A tryptophan in an acidic loop was the most distinctive residue of this site on the STAS/SEC14 domain-containing protein from Chamaesiphon minutus. Nearby strands contributed histidines, and other loops contributed tyrosines and prolines. All structures and outcomes described here came from computation rather than experiment.

Target sequence: MESIVLMSEAVGEVAISDIAMIPRIENERDRLSIAIVYSESDYGNADISGTPESLRQVCQFMIDFVESDRVEATIATLNVDPVPYDRCLQFLSIRREVGAVKVSAIDDKLEIVGNGDRLTTFADWFNFPDDTANGYHCHHEPWDGNEEWVHPQSLPLVIGVGSR

Starting binder, an 88-residue minibinder: SKAEEVFEELGDDAGLVLNYIMELIYYIKTNKPELFKEADRLASQIRKVIEEKKLPSSEDGQLVFEPDVESPEEALEVLKEILEELRQ

This is the structural model for those sequences.
């Protein structure tokens, strides 16, 4: 891959119009602008929320991981008031493992594991159009019949578009 | 009852029932978060009954099903009714 980002700005233009080039020079982030909250009910469950743009950055983070040789990747997330949930988790981590996607809450992390193919499909669940309304959401939860895609022990998860 | 209507529409499909209760909980969380903990507790019990009875499920669990309730309190009562129906 051409790392000379300035030269390769998938751009082919010249243009002194730097807008697209400058904002896209660095895709690696120290923090995702999403919030992860966790309920300690008997079963447990979690909620990931953010704007469409922030959620697409989760999608890209996962795709970049799947396409890499890394065994694991971890990235910080937002610290928010978890109410009405019990805790705000501080990290999102992803790890390659045989099988369907399993979501787990471990300490202060939400861990996502699965094989590359299943992780790629799961990453697309974070891909919302920019005009998606606040409150739109989807559920990632195991049941009898989706075991090929969702691990039976996966934590129930809601992924929702939220902005104030 | 609303729960009986839900089961007539969804049958005993575990994925659709779970999707429906998650919509009720999301509605409660959004409109009256102080009821969230009780809703979440009921959801955990519903999940356990679904597992114990090994209710079948379809591959359509991704469908978003909007509950036809007029208040968070009604949504909570529907959760209680669903649990009671499943325990029969």

The binder met the target mainly through its second and third helices and the loop that followed them. Each mutant carried one change and was compared with the template, meaning the best design up to that point.

## Mutant 1: S44->K

Binder S44, in helix 3, only grazed target S41, D42 and Y43. The predicted interaction with the target suffered badly in the S44->K mutant, and the change was dropped. No reliable bound pose emerged. A lysine might have been expected to suit the nearby aspartate, but its long side chain probably lacked room so close to the target loop.

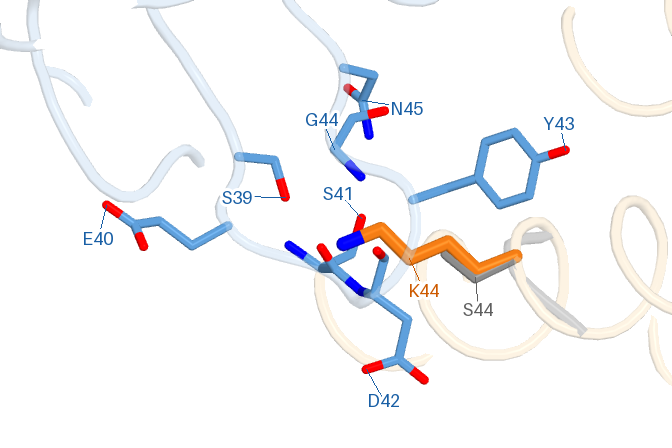
S44->K laid onto the template's pose near target S41, D42 and Y43, with the old side chain gray, the new one orange and target residues blue. The close-ups each come from a single predicted structure, whose polar contacts are dashed; the text counts only contacts that most of the models share.

## Mutant 2: R47->H

Binder R47, in helix 3, lay against target Y43 and P156 and formed a salt bridge with E141. Put simply, R47->H was predicted to make the binder stick far less tightly, so arginine stayed. The mutant could not be placed with confidence. Histidine is shorter and mostly neutral, and presumably could not replace arginine's reach and charge.

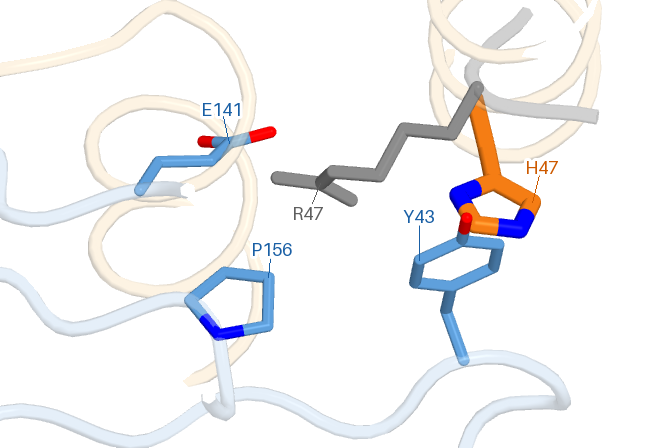
R47->H laid onto the template's pose, with target Y43, E141 and P156.

## Mutant 3: V64->A

Binder V64 sat in the loop after helix 3 and had no lasting contact with the target. It seemed that V64->A left predicted affinity about where it was, and the template was retained. Alanine made no steady contact either, so trimming this side chain apparently removed nothing the interface used.

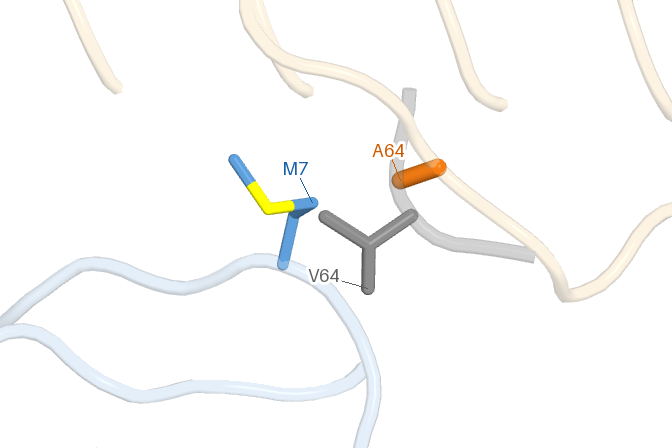
V64->A with the template laid onto the mutant's pose, near target M7.

## Mutant 4: L18->F

Binder L18, in helix 2, rested on the target's loop tryptophan, W143. Modelled binding after L18->F was much weaker, and leucine was kept. The bound arrangement became uncertain. Although aromatic rings can stack on tryptophan, the larger, stiffer phenylalanine may not have fitted the space that leucine filled.

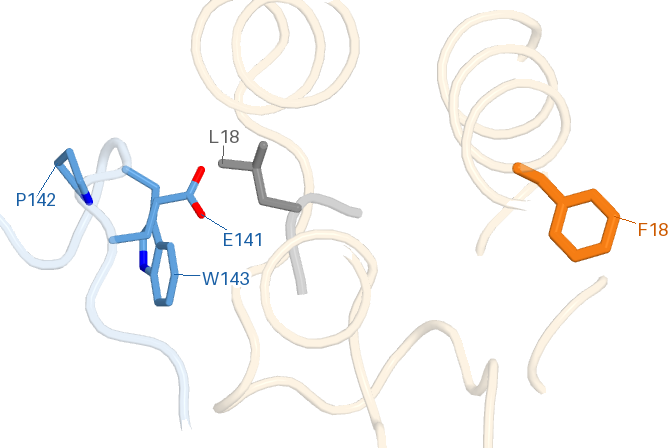
L18->F laid onto the template's pose, beside target E141, P142 and W143.

## Mutant 5: D40->T

Binder D40, in helix 3, was hydrogen-bonded to target S39, S41 and N45. Given D40->T, the binder was expected to bind the target worse, and the change was set aside.

Threonine lost those bonds and merely brushed target D42 and Y43, while binder M22 and A43 gained contact with target Y43. The new packing apparently did not make up for the carboxylate, whose oxygens are well suited to accepting hydrogen bonds from serine and asparagine.

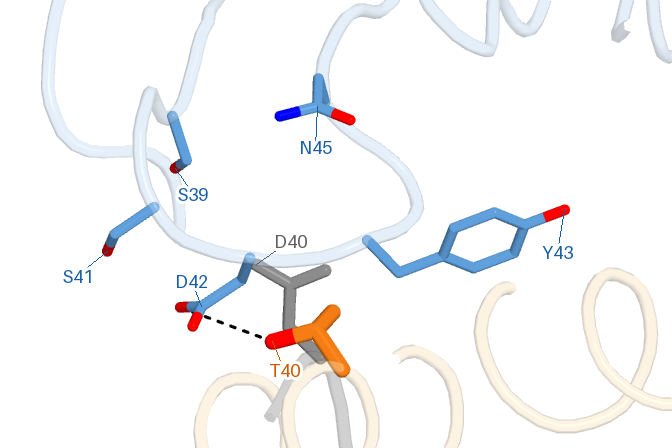
D40->T among target S39, S41, D42, Y43 and N45.

## Mutant 6: Q62->I

Binder Q62, in the loop after helix 3, leaned on target W125. Q62->I sharply weakened predicted binding and was not adopted. No dependable pose was found, and the old contact alone did not explain so large a loss. Isoleucine, which branches next to the backbone, may have disturbed the loop's shape.

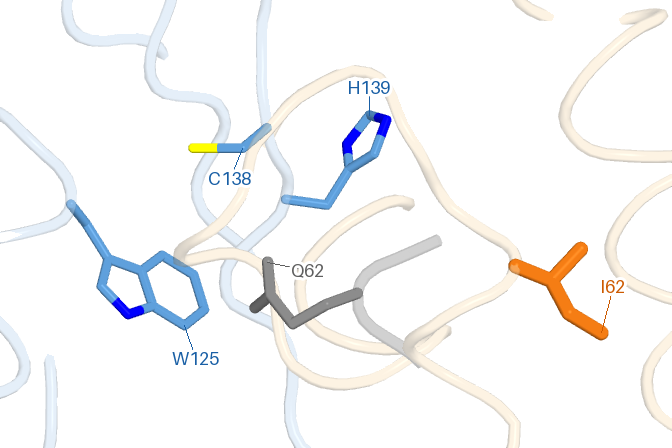
Q62->I laid onto the template's pose, with target W125, C138 and H139.

## Mutant 7: N19->Q

Binder N19, in helix 2, made only glancing contact with target H139. The computed interaction benefited from N19->Q, and this mutant became the template. Glutamine settled against target W143. Its extra methylene probably let it reach the indole ring while keeping a polar amide tip.

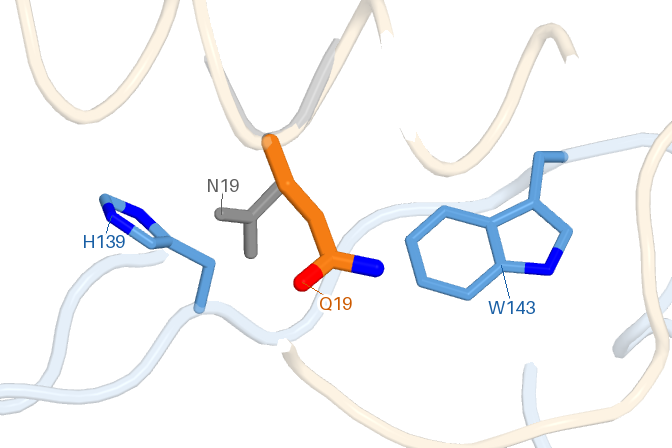
N19->Q with target H139 and W143.

## Mutant 8: E51->K

Binder E51, in helix 3, donated no positive charge to the interface but was hydrogen-bonded to target Y43. In short, E51->K was predicted to leave the binder sticking about as before, so glutamate remained. Lysine also formed a hydrogen bond with Y43. A tyrosine hydroxyl can both donate and accept, which may be why reversing the charge mattered so little.

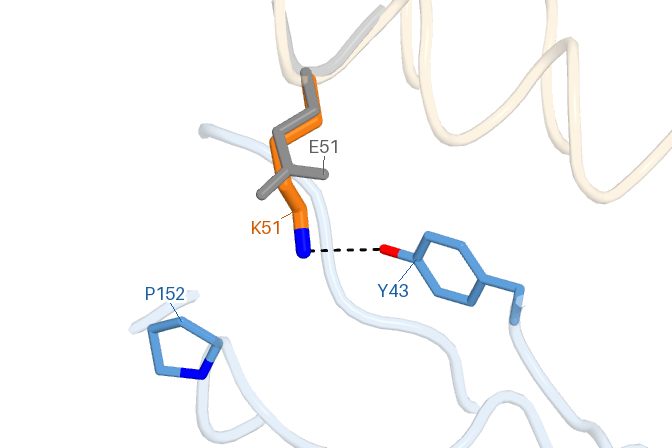
E51->K near target Y43 and P152.

## Mutant 9: Y26->R

Binder Y26, in helix 2, lay across the target strand residues H137 and V158. Y26->R appeared to leave predicted affinity far lower, and tyrosine was retained. The mutant had no convincing bound pose. A broad aromatic ring suits a histidine and valine surface, and a flexible, charged arginine probably covered it poorly.

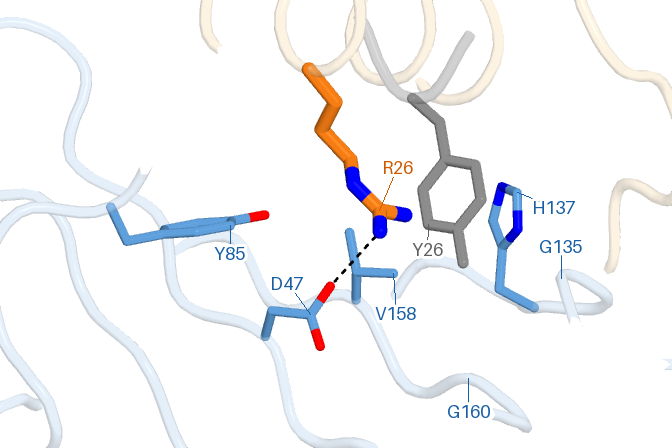
Y26->R with surrounding target residues, including D47, Y85, H137 and V158.

## Mutant 10: F36->I

Binder F36, in helix 3, nestled against target P84 and Y85. Predicted binding after F36->I was far weaker, so the template stood. The complex could not be modelled reliably. Isoleucine is also hydrophobic, which suggested that this proline and tyrosine pair needed the size or flat face of a ring as well.

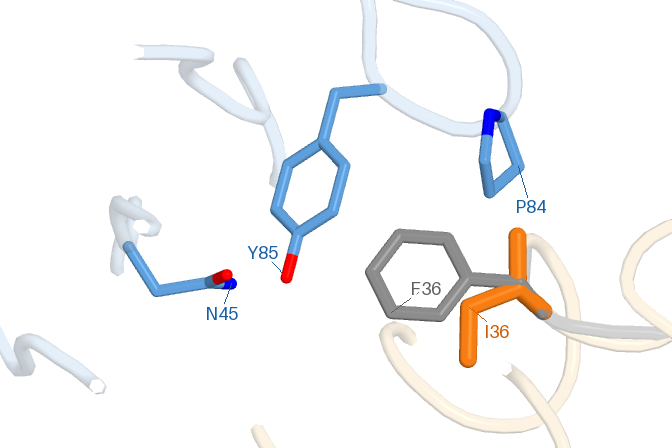
F36->I laid onto the template's pose, with target N45, P84 and Y85.

## Mutant 11: S57->G

Binder S57, in the loop after helix 3, rested against target D144 in the template. With S57->G, the binder was expected to bind the target better. This mutant, which also carried Q19, became the new template.

G57 formed a backbone-to-backbone hydrogen bond with target D144. The backbone of binder S58 bonded to target W143, binder E59 gained a hydrogen bond to target W149, and binder L18 picked up contact with target E141. Meanwhile, binder Q19 left target W143, and binder M22 left target E141. Glycine's small size and backbone freedom probably let the two loops draw together, trading some side-chain packing for hydrogen bonds.

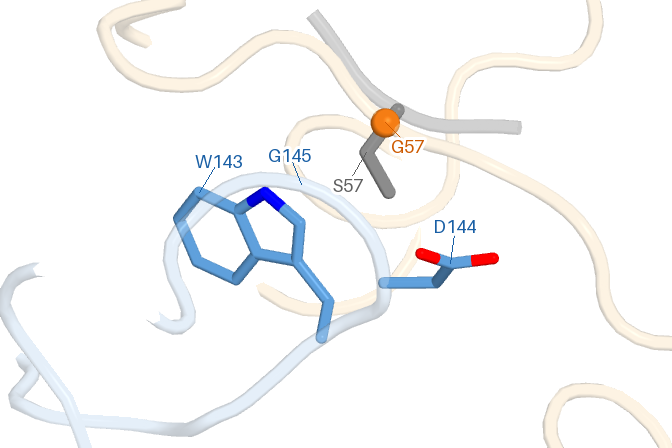
S57->G beside target W143, D144 and G145.

## Mutant 12: D60->E

Binder D60, further along the same loop, had no persistent target contact. D60->E left computed binding essentially unchanged and was not carried forward. The longer glutamate just skimmed target W143, probably too lightly to matter.

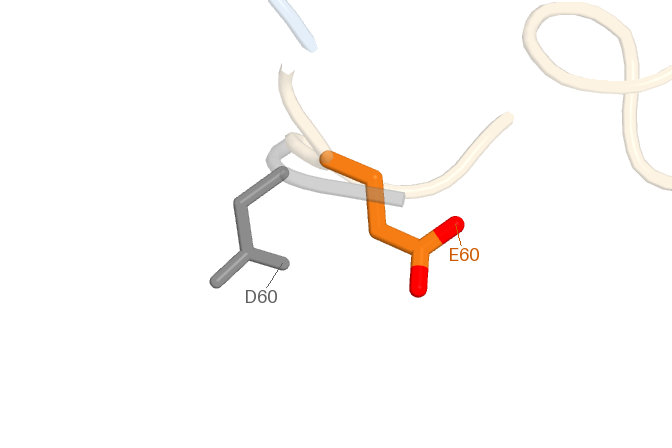
D60->E, with no target residue close enough to be drawn.

## Mutant 13: K29->M

Binder K29, in helix 2, formed a salt bridge with target D47, and both lay against and hydrogen-bonded to target Y85. The modelled interaction suffered with K29->M, and lysine stayed. Methionine contacted target P84 and Y85 but made neither polar bond. It could evidently stand in for lysine's hydrocarbon stem, so the loss most likely came from the missing charged tip.

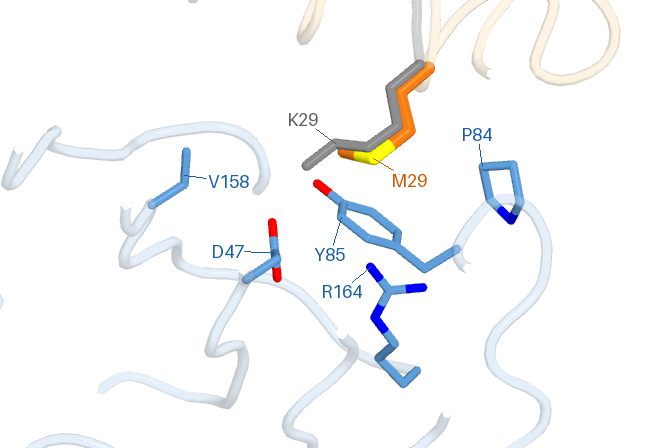
K29->M with nearby target residues, including D47, P84 and Y85.

## Mutant 14: E51->K

The change at binder position 51 was repeated on the template containing G57, where E51 was only in faint contact with target Y43. Put simply, E51->K was predicted to make this binder stick about as tightly as before, and glutamate was kept. This time lysine lay against Y43. Similar outcomes on both templates suggested a peripheral position that accepted either charge.

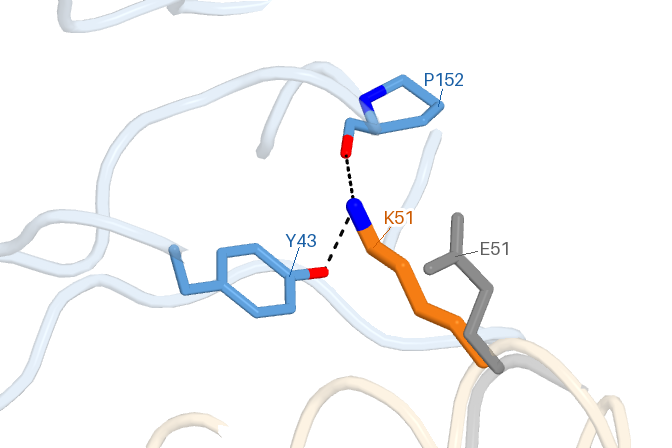
E51->K on the later template, near target Y43 and P152.

## Mutant 15: F36->V

Binder F36 still sat against target P84 and Y85. It seemed that F36->V left predicted affinity much lower, and the change was discarded. As with isoleucine, no trustworthy pose resulted. Both replacements are smaller than phenylalanine, branched near the backbone and non-aromatic, so they pointed to a need for the ring without showing which property mattered most.

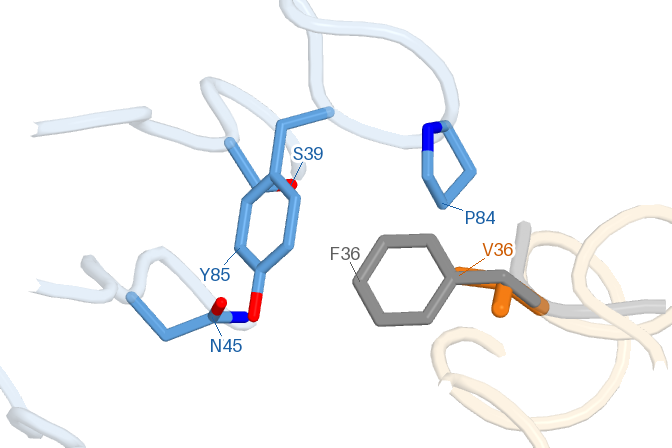
F36->V with target S39, N45, P84 and Y85.

## Mutant 16: R47->L

In this template, binder R47 lay along target Y43, E141 and P156 and kept its salt bridge with E141. Computed binding after R47->L was much weaker, so arginine was retained.

Leucine held on to Y43 alone. Binder E59 also lost its hydrogen bond and packing with target W149, along with its close approach to the like-charged target E148. Together with the histidine mutant, this suggested that a long, positive side chain was needed to reach E141, and that it might also steady the neighboring loop contacts.

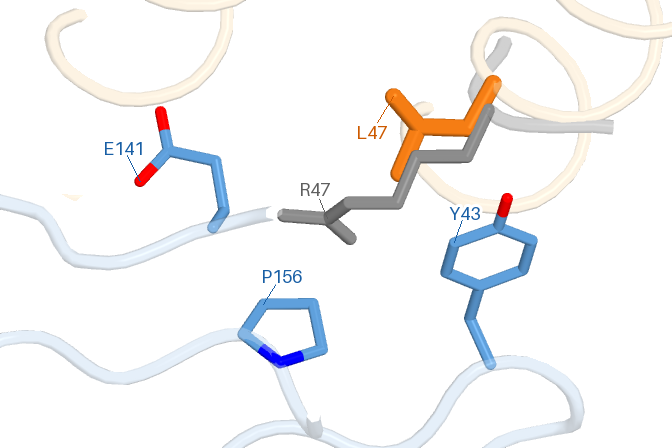
R47->L with target Y43, E141 and P156.

## Mutant 17: P33->Y

Binder P33, in helix 3, sat against target P84. Given P33->Y, the binder was expected to bind far worse, and proline stayed. The mutant's position on the target was left in doubt. Tyrosine may have been too bulky for this close contact, and removing proline may also have altered the start of the helix.

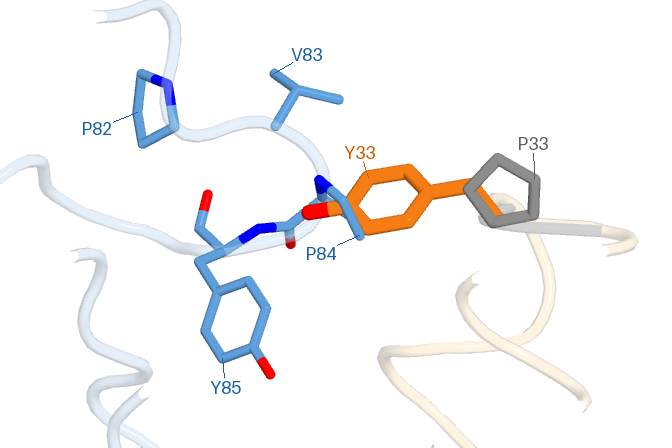
P33->Y laid onto the template's pose, beside target P82, V83, P84 and Y85.

## What the target wanted

The best design combined N19->Q and S57->G. It was predicted to bind far better than the starting binder, and its interface was modelled with confidence.

Final sequence: SKAEEVFEELGDDAGLVLQYIMELIYYIKTNKPELFKEADRLASQIRKVIEEKKLPGSEDGQLVFEPDVESPEEALEVLKEILEELRQ

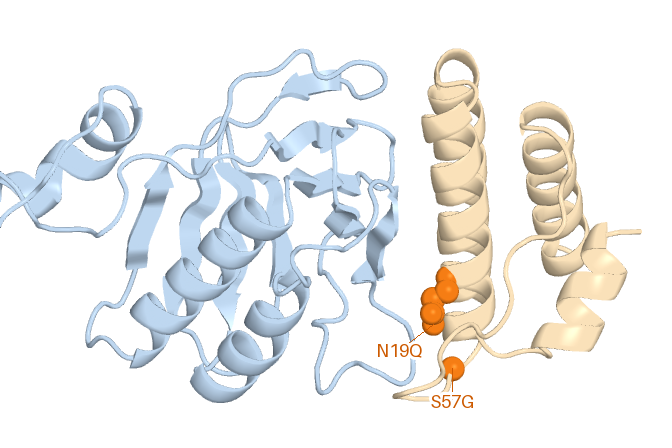
The whole final complex, with the target pale blue, the binder pale orange and the side chains that differ from the start as orange spheres.

The predictions favored aromatic rings at binder positions 26 and 36, covering target H137 and V158, and target P84 and Y85, respectively. They favored leucine at 18 against target W143 and proline at 33 against target P84. The polar anchors were binder R47 paired with target E141, binder K29 paired with target D47 and Y85, and binder D40 bonded to target S39, S41 and N45. Binder M22 and E23 at the target's histidines, and binder K37 at target D86, also persisted but were never varied.

Along the target's tryptophan loop, the predictions favored glycine at binder position 57, which came with backbone hydrogen bonds to target W143 and D144. Glutamine at 19 helped when introduced, although its W143 contact did not survive the glycine change. Binder positions 51, 60 and 64 tolerated the changes tried.

The predictions argued against added bulk at binder positions 18, 33 and 44, the last of which ended with its serine hydrogen-bonded to target S41. They also disfavored isoleucine at 62, giving up the rings at 26 and 36, and replacing the charged side chains at 29, 40 and 47 with neutral ones.